The starting design was an antibody Fv, a heavy-chain (HC) variable domain paired with a light-chain (LC) one, placed against a largely helical face of large ribosomal subunit protein uL22 from an unclassified Candidatus Sumerlaeota bacterium. Binding was never measured, and every structure and effect described here came from computational prediction.

Target sequence: MVSRATARFQPVAPRKMRYVADLIRGMTVAEAQTALSLLHRPSAVPIIKRLLGSAAANSQRADSDDLVVGRIWVGGGPTLKRWRARALGRGVTIRKRSSHITIELTGPLGGSEEA

Starting design: VH: DVQLQESGPSLVKPSQTLSLTCSVTGDSIGFYWWSWIRKFPGNRLEYMGYVFDDIFKIYNPSLKSRISITRDTSKNQYYLDLNSVTTEDTATYYCANLQNGYWGQGTLVTVSA VL: DIVLTQSPATLSVTPGNSVSLSCRASQSVSYSLHWYQQKSHESPRLLIKAVSTLASGIPSRFSGSGSGTDFTLSINSVETEDFGMYFCQQHNNLIKTFGGGTKLEIK

Predicted starting complex, target first:
């Protein structure tokens, strides 16, 4: 493991996050950023794109674009409750599902596996 | 350890569909995305595309109307179909995982009457 | 598409001498440039990943340098097993492209 980044309490349902996580698992950072730019998942993509950039920056490596998304996983977070003011001076509680997501980057793999 | 093996016909007639299978051992194809690449007789390599699932696939624009890449996770295989082939499609076809540098051994497909 | 232009197309060298192979990209690919070797009747073999990182099992006589659009593969003291084709490959986006190759042959 070269670097890691975690985003907690993200206001996106875990299932939506997991689809995107599954897509980029095993890609290089460069490939993943491109795939994220092509994917139409407007709630999850910006979060994961930012998190991937944070994981790459945490490596402090010039070749961070060639690091691999070695592990990526999504945990269910708590339901977030928010109070919102409305007309007539009354408020309502708004409920939103949340997620925690972690990306671990690993080094580039060679063209052959060593025993 | 991951190994890739191409299989399919070595001779295909013009206008037919070229169909190849890549069998993967040592890892599940459901965790990664896998590519097809071909090498023409003049040593030029062309990236054909890859598949993630039924929805997210990336094809080289030069092949988009003719190419289909699919997968079967239960057999741990992925497939290339190239429609309406001509003699210009004669090449050695490789399946590969380029980010890890894993390549199959390649299969020569000749398109000839 | 990102076009990779390799030069020279053919390079003749006497074993023991050193050579450099060039790859130029039509736009920046940052550090997302691999080098492959392919000998007759074999699959491509990854030599160098991310411009300068030797792949596992590759002899130290191989080295790579560059960034952005201009890249070089160097072989110090060429050995007889090094003859064959060399390709650069970018992976800066999802549609990969390869250079036209440089054939390294015995002089």
């Amino acid at each position: 493991m070269v670097s890691r980044a975690t985003a907690r309490f993200q206001p996106v349902a875990p299932r939506k996050m997991r689809y995107v996580a599954d897509l980029i698992r095993g890609m290089t950072v460069a490939e993943a950023q491109t795939a994220l730019s092509l994917l139409h998942r407007p709630s999850a993509v910006p979060i994961i794109k930012r998190l991937l950039g944070s994981a790459a920056a945490n490596s402090q490596r010039a070749d961070s674009d060639d690091l691999v998304v070695g592990r990526i996983w999504v945990g269910g977070g708590p339901t977030l409750k928010r109070w919102r003011a409305r007309a007539l001076g009354r408020g309502v509680t708004i409920r939103k599902r949340s997620s925690h997501i972690t990306i671990e980057l690993t080094g580039p793999l060679g063209g052959s596996e060593e025993a | 350890d991951v190994q890739l093996q191409e299989s399919g016909p070595s001779l295909v007639k013009p206008s037919q569909t070229l169909s190849l299978t890549c069998s993967v051992t040592g890892d599940s194809i459901g965790f990664y995305w896998w590519s097809w690449i071909r090498k023409f007789p003049g040593n030029r390599l062309e990236y054909m595309g890859y598949v993630f699932d039924d929805i997210f696939k990336i094809y080289n624009p030069s092949l988009k109307s003719r190419i289909s890449i699919t997968r079967d996770t239960s057999k741990n295989q992925y497939y290339l179909d190239l429609n309406s082939v001509t003699t210009e499609d004669t090449a050695t076809y490789y399946c590969a995982n380029l980010q890890n540098g894993y390549w199959g051994q390649g299969t020569l497909v000749t398109v000839s009457a | 598409d990102i076009v990779l232009t390799q030069s020279p197309a053919t390079l003749s060298v006497t074993p023991g001498n050193s050579v450099s192979l060039s790859c130029r990209a039509s736009q920046s690919v940052s550090y997302s440039l691999h080098w492959y070797q392919q000998k007759s009747h074999e699959s491509p073999r990854l030599l160098i990943k991310a411009v300068s990182t030797l792949a596992s099992g590759i002899p130290s006589r191989f080295s790579g340098s560059g960034s952005g659009t201009d890249f070089t593969l160097s072989i110090n003291s060429v050995e007889t097993e090094d003859f064959g084709m060399y390709f650069c490959q970018q992976h800066n986006n999802l549609i990969k492209t390869f250079g036209g190759g440089t054939k390294l042959e015995i002089k």

Residues are numbered sequentially along each chain, without a standard antibody scheme. Binder residues carry the prefix HC or LC, and unprefixed residues belong to the target.

In the starting model, HC F52 of CDR-H2 lay against the helical residues Y19, D22 and L23, while its neighbour HC D53 formed a hydrogen bond with Y19. HC F56, in the same loop, covered L23, A35, L38 and L39, and HC W33 of CDR-H1 rested on the loop residue M27. From CDR-L3, LC L94 met the helix at T34 and A35, and LC K96 formed a salt bridge with E31. Each variant was built on, and compared with, the best design up to that point, termed the working design.

Incorporating HC F56G was predicted to reduce affinity. The phenylalanine had spanned the nonpolar side chains of L23, A35, L38 and L39, and with glycine in its place the complex could not be modelled with confidence. Removing the ring probably left this hydrophobic patch uncovered, and glycine may also have loosened CDR-H2.

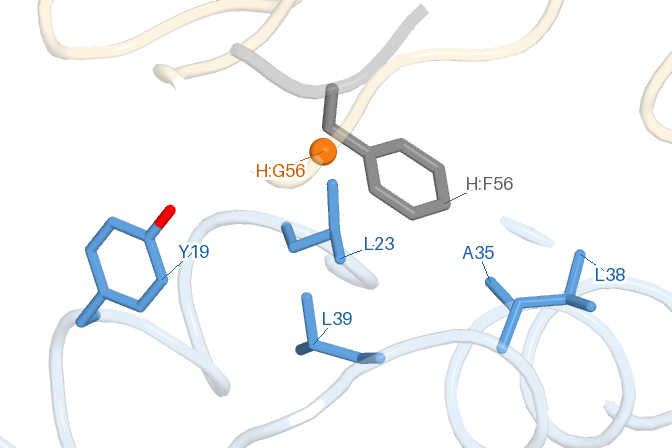
HC F56G is shown near Y19, L23, A35, L38 and L39, with old side chains in gray, new ones in orange and target residues in blue, as in all the close-ups. In every panel, a dashed line is a polar contact in that particular model; the text follows the consensus of the predictions, so the two can differ.

Once HC Y32F, HC F52L and LC A50Y were made together, the modelled interaction with the target was undermined, and no reliable binding mode emerged. Neither HC Y32 in CDR-H1 nor LC A50 in CDR-L2 had touched the target consistently, so the loss of the HC F52 ring from Y19, D22 and L23 was a plausible cause. The three effects could not be separated, however.

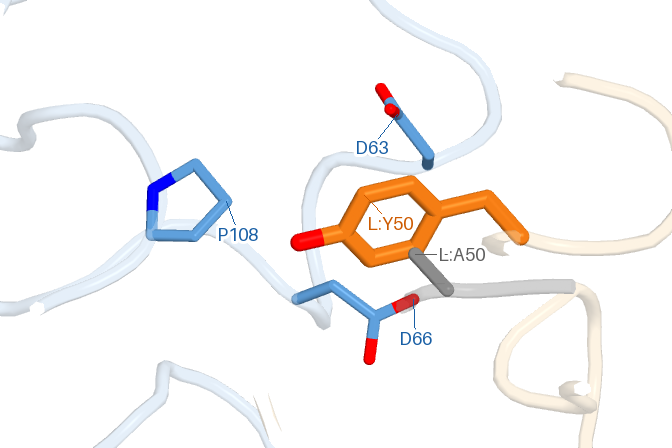
LC A50Y is shown with target residues D63, D66 and P108.

The predicted affinity conferred by HC Y32V, HC D53A and LC Y31V trailed that of the working design. Alanine could not supply the hydrogen bond from HC D53 to Y19, whereas HC Y32 had no stable contact to lose and LC Y31, in CDR-L1, had only grazed D66. The variant's placement was too uncertain to attribute the decline to any one mutation.

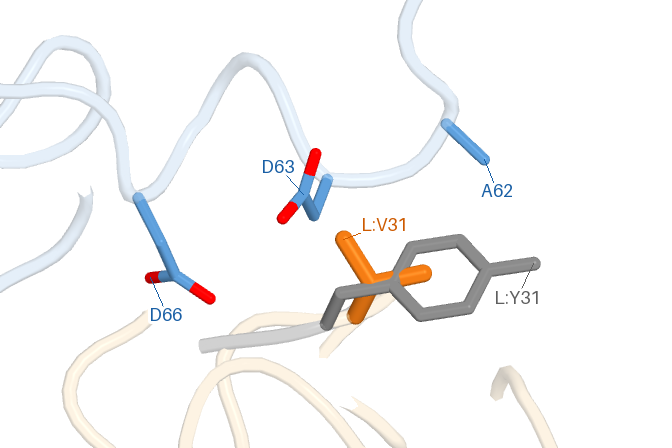
LC Y31V is shown beside target residues A62, D63 and D66.

Incorporating HC F56Y lowered the computed affinity and left the binder without a dependable position on the target. Tyrosine retained the ring but added a hydroxyl, which would be costly to bury among L23, A35, L38 and L39 without a hydrogen-bonding partner. Taken with the glycine variant, this suggested that the site required both bulk and nonpolar character.

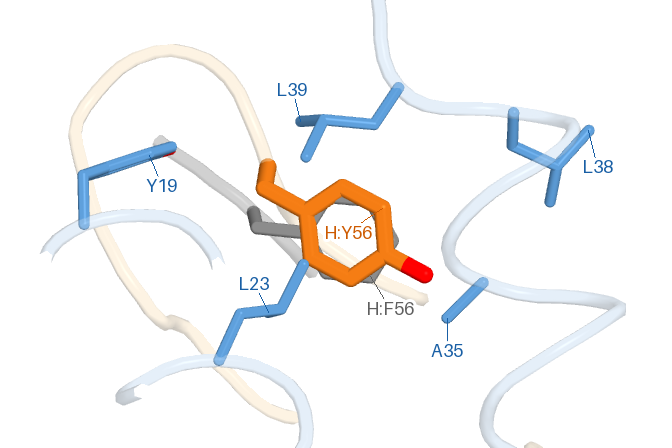
HC F56Y is shown among target residues Y19, L23, A35, L38 and L39.

With HC F52V in place, the predicted interaction was weakened. No trustworthy arrangement of the complex was obtained, but the short, branched valine would presumably have covered much less of Y19, D22 and L23 than the flat phenyl ring had.

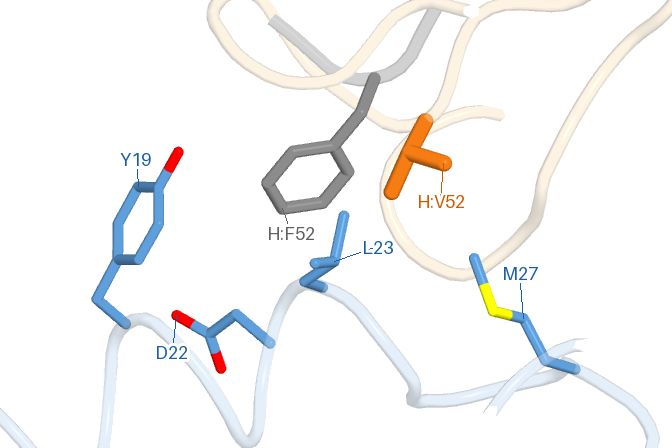
HC F52V is shown near Y19, D22, L23 and M27, with the variant superimposed on the earlier design's pose.

The affinity expected from LC Y31L roughly equalled that of the working design. Leucine sat against D66, which the tyrosine had only brushed, but a hydrocarbon side chain has little to offer a carboxylate, and the closer contact brought no apparent benefit. The mutation was not retained, and the starting sequence remained the working design.

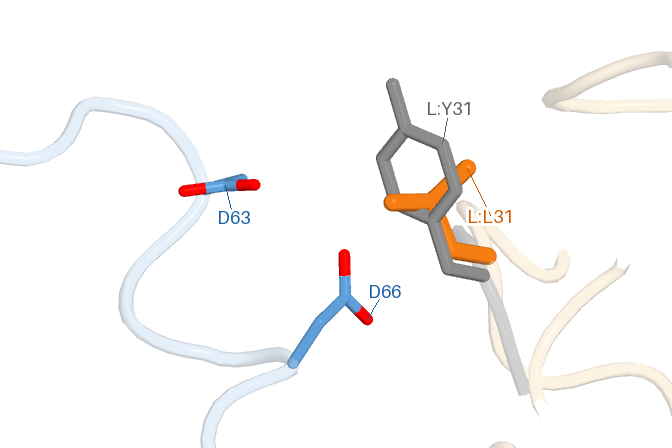
LC Y31L is shown with D63 and D66, the previous binder being overlaid on the new pose.

Incorporating HC W33H, HC Q99R and LC H91Y was predicted to boost affinity. HC H33 gave up the tryptophan's contact with M27 and instead lay against L23, forming a hydrogen bond with its backbone. In CDR-H3, where HC Q99 had scarcely reached M27, the arginine extended along G26 and M27, hydrogen-bonded to the G26 backbone and formed a salt bridge with E31. LC Y91 in CDR-L3 remained peripheral, adding a light touch on P108 to those on T28 and E31, and the unmutated LC A50 came to rest on L109.

A long, cationic hydrogen-bond donor seemed well suited to a loop backbone beside a glutamate, although no variant isolated its contribution. All three mutations were carried into the new working design.

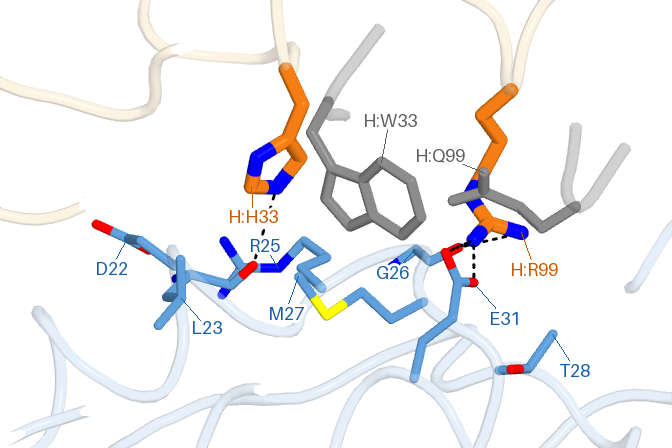
HC W33H and HC Q99R are shown with target residues D22, L23, R25, G26, M27, T28 and E31.

Once HC F52Y was introduced, the computed interaction was weaker. The tyrosine kept the contacts with Y19, D22 and L23 and added a hydrogen bond to the L23 backbone. Elsewhere, LC L94 gained contact with E31, while HC F56 lost L38. These changes did not clearly explain the result, although the new bond may not have repaid the cost of stripping water from the hydroxyl.

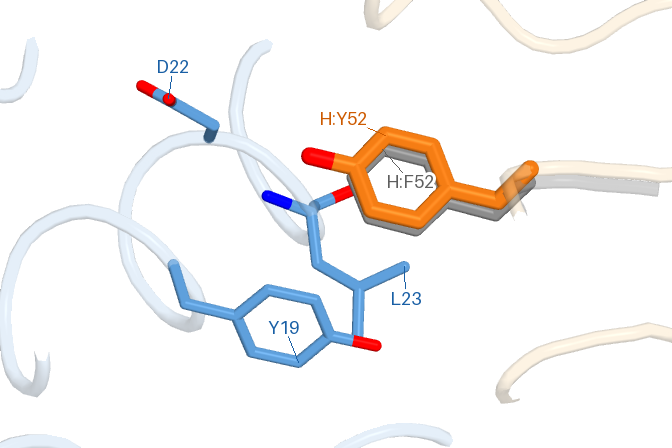
HC F52Y is shown against target residues Y19, D22 and L23.

The modelled affinity conferred by LC Y31R exceeded that of the working design. The tyrosine had made only glancing contact with D63 and D66, whereas arginine lay against D66 and formed a salt bridge with it. Around it, LC S30 moved its hydrogen bond from D66 to D63, LC Y91 took over the L109 contact from LC A50, and LC L94 reached E31. Since leucine had also touched D66 without benefit, albeit in the starting background, the gain probably came from placing a positive charge beside this acidic loop. LC R31 was kept in the working design.

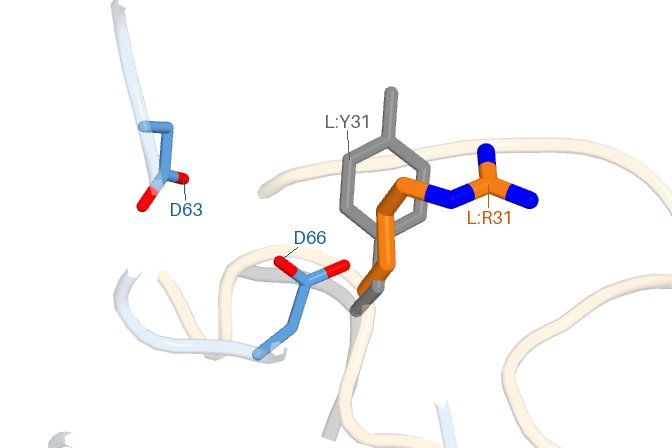
LC Y31R is shown next to target residues D63 and D66.

Incorporating LC L94E sharply reduced the predicted affinity, and the binder no longer adopted a well-defined pose. The leucine had been nestled among M27, E31, T34 and A35. A glutamate there would have brought a charge into a largely nonpolar contact, with the added likelihood of repulsion from E31.

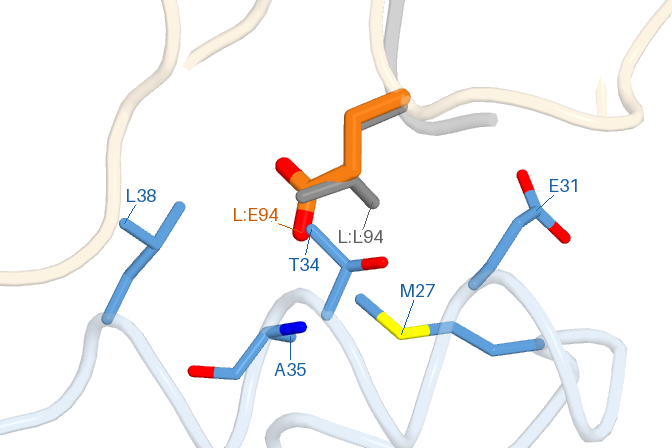
LC L94E is shown among M27, E31, T34, A35 and L38, with the variant placed onto the earlier design's pose.

After the framework mutation LC K49R, the modelled interaction was severely undermined. The lysine had rested on G110 near the target's C terminus, while the arginine only skimmed G111 and S112. LC S30 returned from D63 to D66, and the contacts of LC Y91 with L109 and LC L94 with E31 disappeared, reversing much of the rearrangement that had accompanied LC Y31R. Because the charge was conserved, the bulkier guanidinium group may have displaced the light chain, although the contacts accounted only partly for so large a loss.

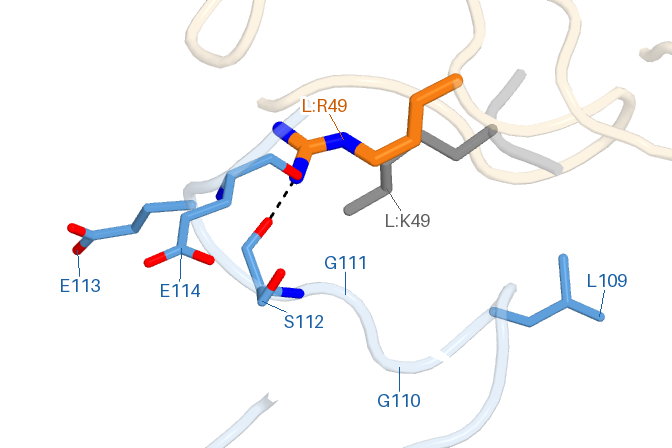
LC K49R is shown alongside the target segment from L109 to E114.

The affinity computed for LC S30D fell below that of the working design. The CDR-L1 serine had been hydrogen-bonded to D63, and the aspartate lost that bond while placing a negative charge close to D65 and D66. The likely repulsion was consistent with the benefit of arginine at the adjacent position.

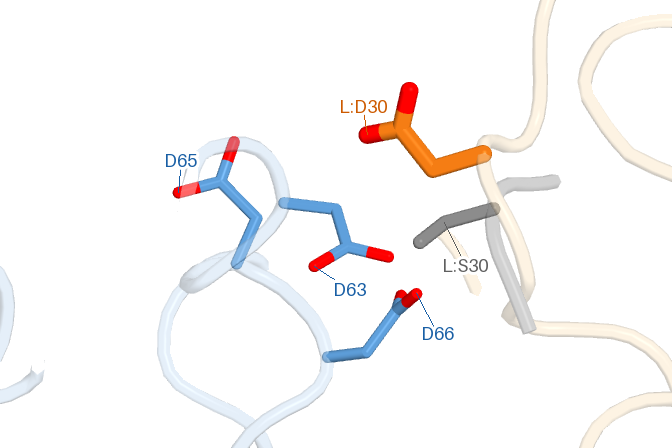
LC S30D is shown facing target residues D63, D65 and D66.

Incorporating HC F52Y, LC S32V and LC Y91W together diminished the expected affinity. This time HC Y52 held only L23, having lost Y19 and D22. LC V32 in CDR-L1 pressed on D66, where the serine had lightly touched both T28 and D66, and LC W91 merely grazed T28 and E31, where the tyrosine had sat firmly on T28 and L109. HC F52Y had already been unfavourable alone, so the effects of the two LC mutations remained unresolved.

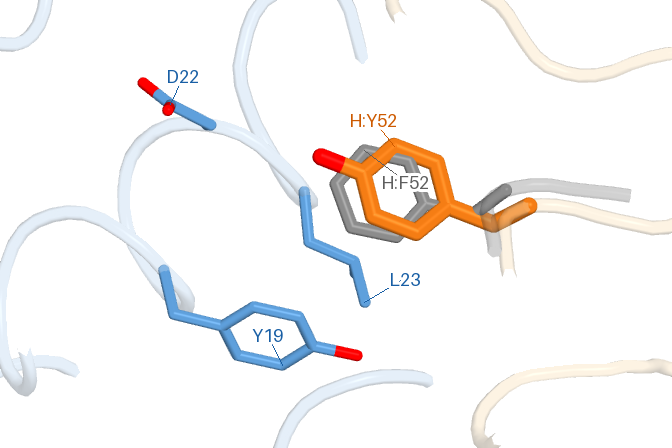
HC F52Y, one of this variant's three mutations, is shown with Y19, D22 and L23.

Once LC L94K was made, the predicted interaction was greatly weakened, with no credible placement of the binder. Lysine might in principle have paired with E31, yet, like glutamate, it did not substitute for the leucine among M27, E31, T34 and A35. That opposite charges both fared so poorly pointed to a need for nonpolar packing at this position.

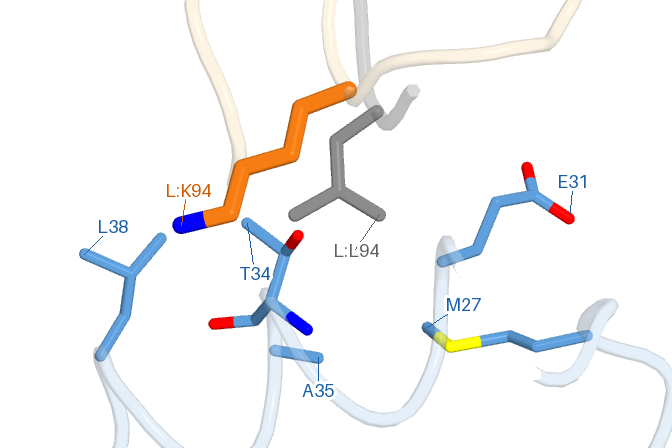
LC L94K is shown near M27, E31, T34, A35 and L38, with the variant overlaid on the earlier design's pose.

The predicted affinity conferred by LC N92Y surpassed that of the working design. The CDR-L3 asparagine had hardly reached A30, whereas tyrosine lay against both A30 and D65 and formed a hydrogen bond with D65. Its length apparently let it bridge the helix and the acidic loop, with a nonpolar ring for the alanine and a polar tip for the aspartate. The mutation was retained.

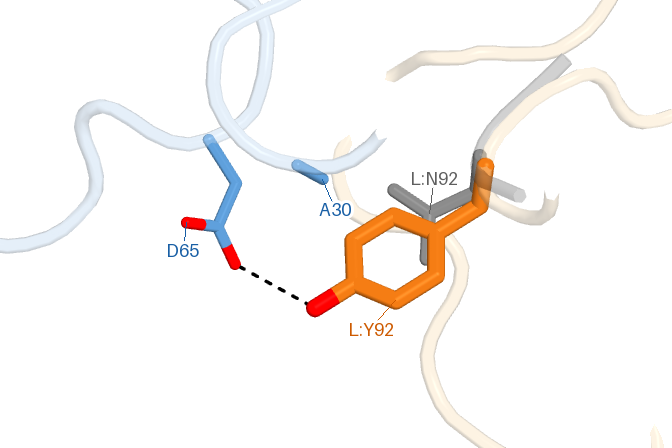
LC N92Y is shown with target residues A30 and D65.

This variant was the best design overall, combining HC W33H and HC Q99R with LC Y31R, LC H91Y and LC N92Y. Its predicted affinity was far above that of the starting design, and its interface was modelled with confidence.

Final design: VH: DVQLQESGPSLVKPSQTLSLTCSVTGDSIGFYHWSWIRKFPGNRLEYMGYVFDDIFKIYNPSLKSRISITRDTSKNQYYLDLNSVTTEDTATYYCANLRNGYWGQGTLVTVSA VL: DIVLTQSPATLSVTPGNSVSLSCRASQSVSRSLHWYQQKSHESPRLLIKAVSTLASGIPSRFSGSGSGTDFTLSINSVETEDFGMYFCQQYYNLIKTFGGGTKLEIK

Not every earlier interaction persisted in this model. HC H33 rested on M27, HC R99 was no longer among the main contacts, HC F56 lacked its contact with L38, and LC R31 lay against D66 without a clear salt bridge.

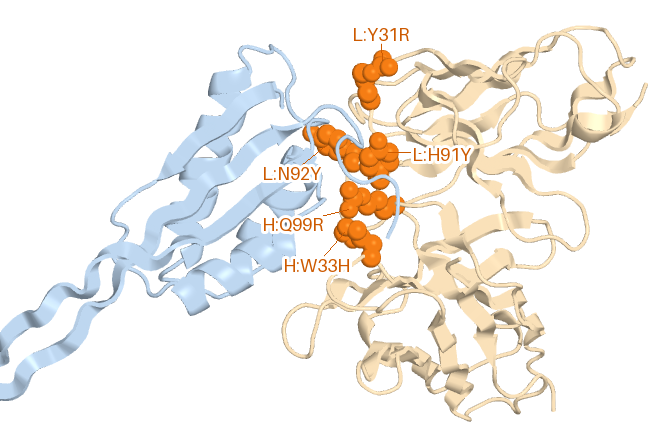
The whole final complex is shown with the target in pale blue, the binder in pale orange and side chains that differ from the start as orange spheres.

Overall, the predictions favoured a hydrophobic core bordered by polar groups matched to the target's acidic residues. The core was carried by phenylalanine at HC 52, against Y19, D22 and L23, phenylalanine at HC 56, over L23, A35 and L39, and leucine at LC 94, on E31, T34 and A35. The HC D53 hydrogen bond to Y19 and the LC K96 salt bridge with E31 were present in both the first and last models, although neither was tested alone. Along the loop bearing D63, D65 and D66, the models preferred hydrogen-bond donors and positive charge, in the form of serine at LC 30, arginine at LC 31 and tyrosine at LC 92. Histidine at HC 33, arginine at HC 99 and tyrosine at LC 91 were supported only as a group. The predictions argued against smaller or hydroxyl-bearing replacements for either phenylalanine, a charge of either sign at LC 94, an acidic side chain at LC 30, and arginine in place of the framework lysine at LC 49.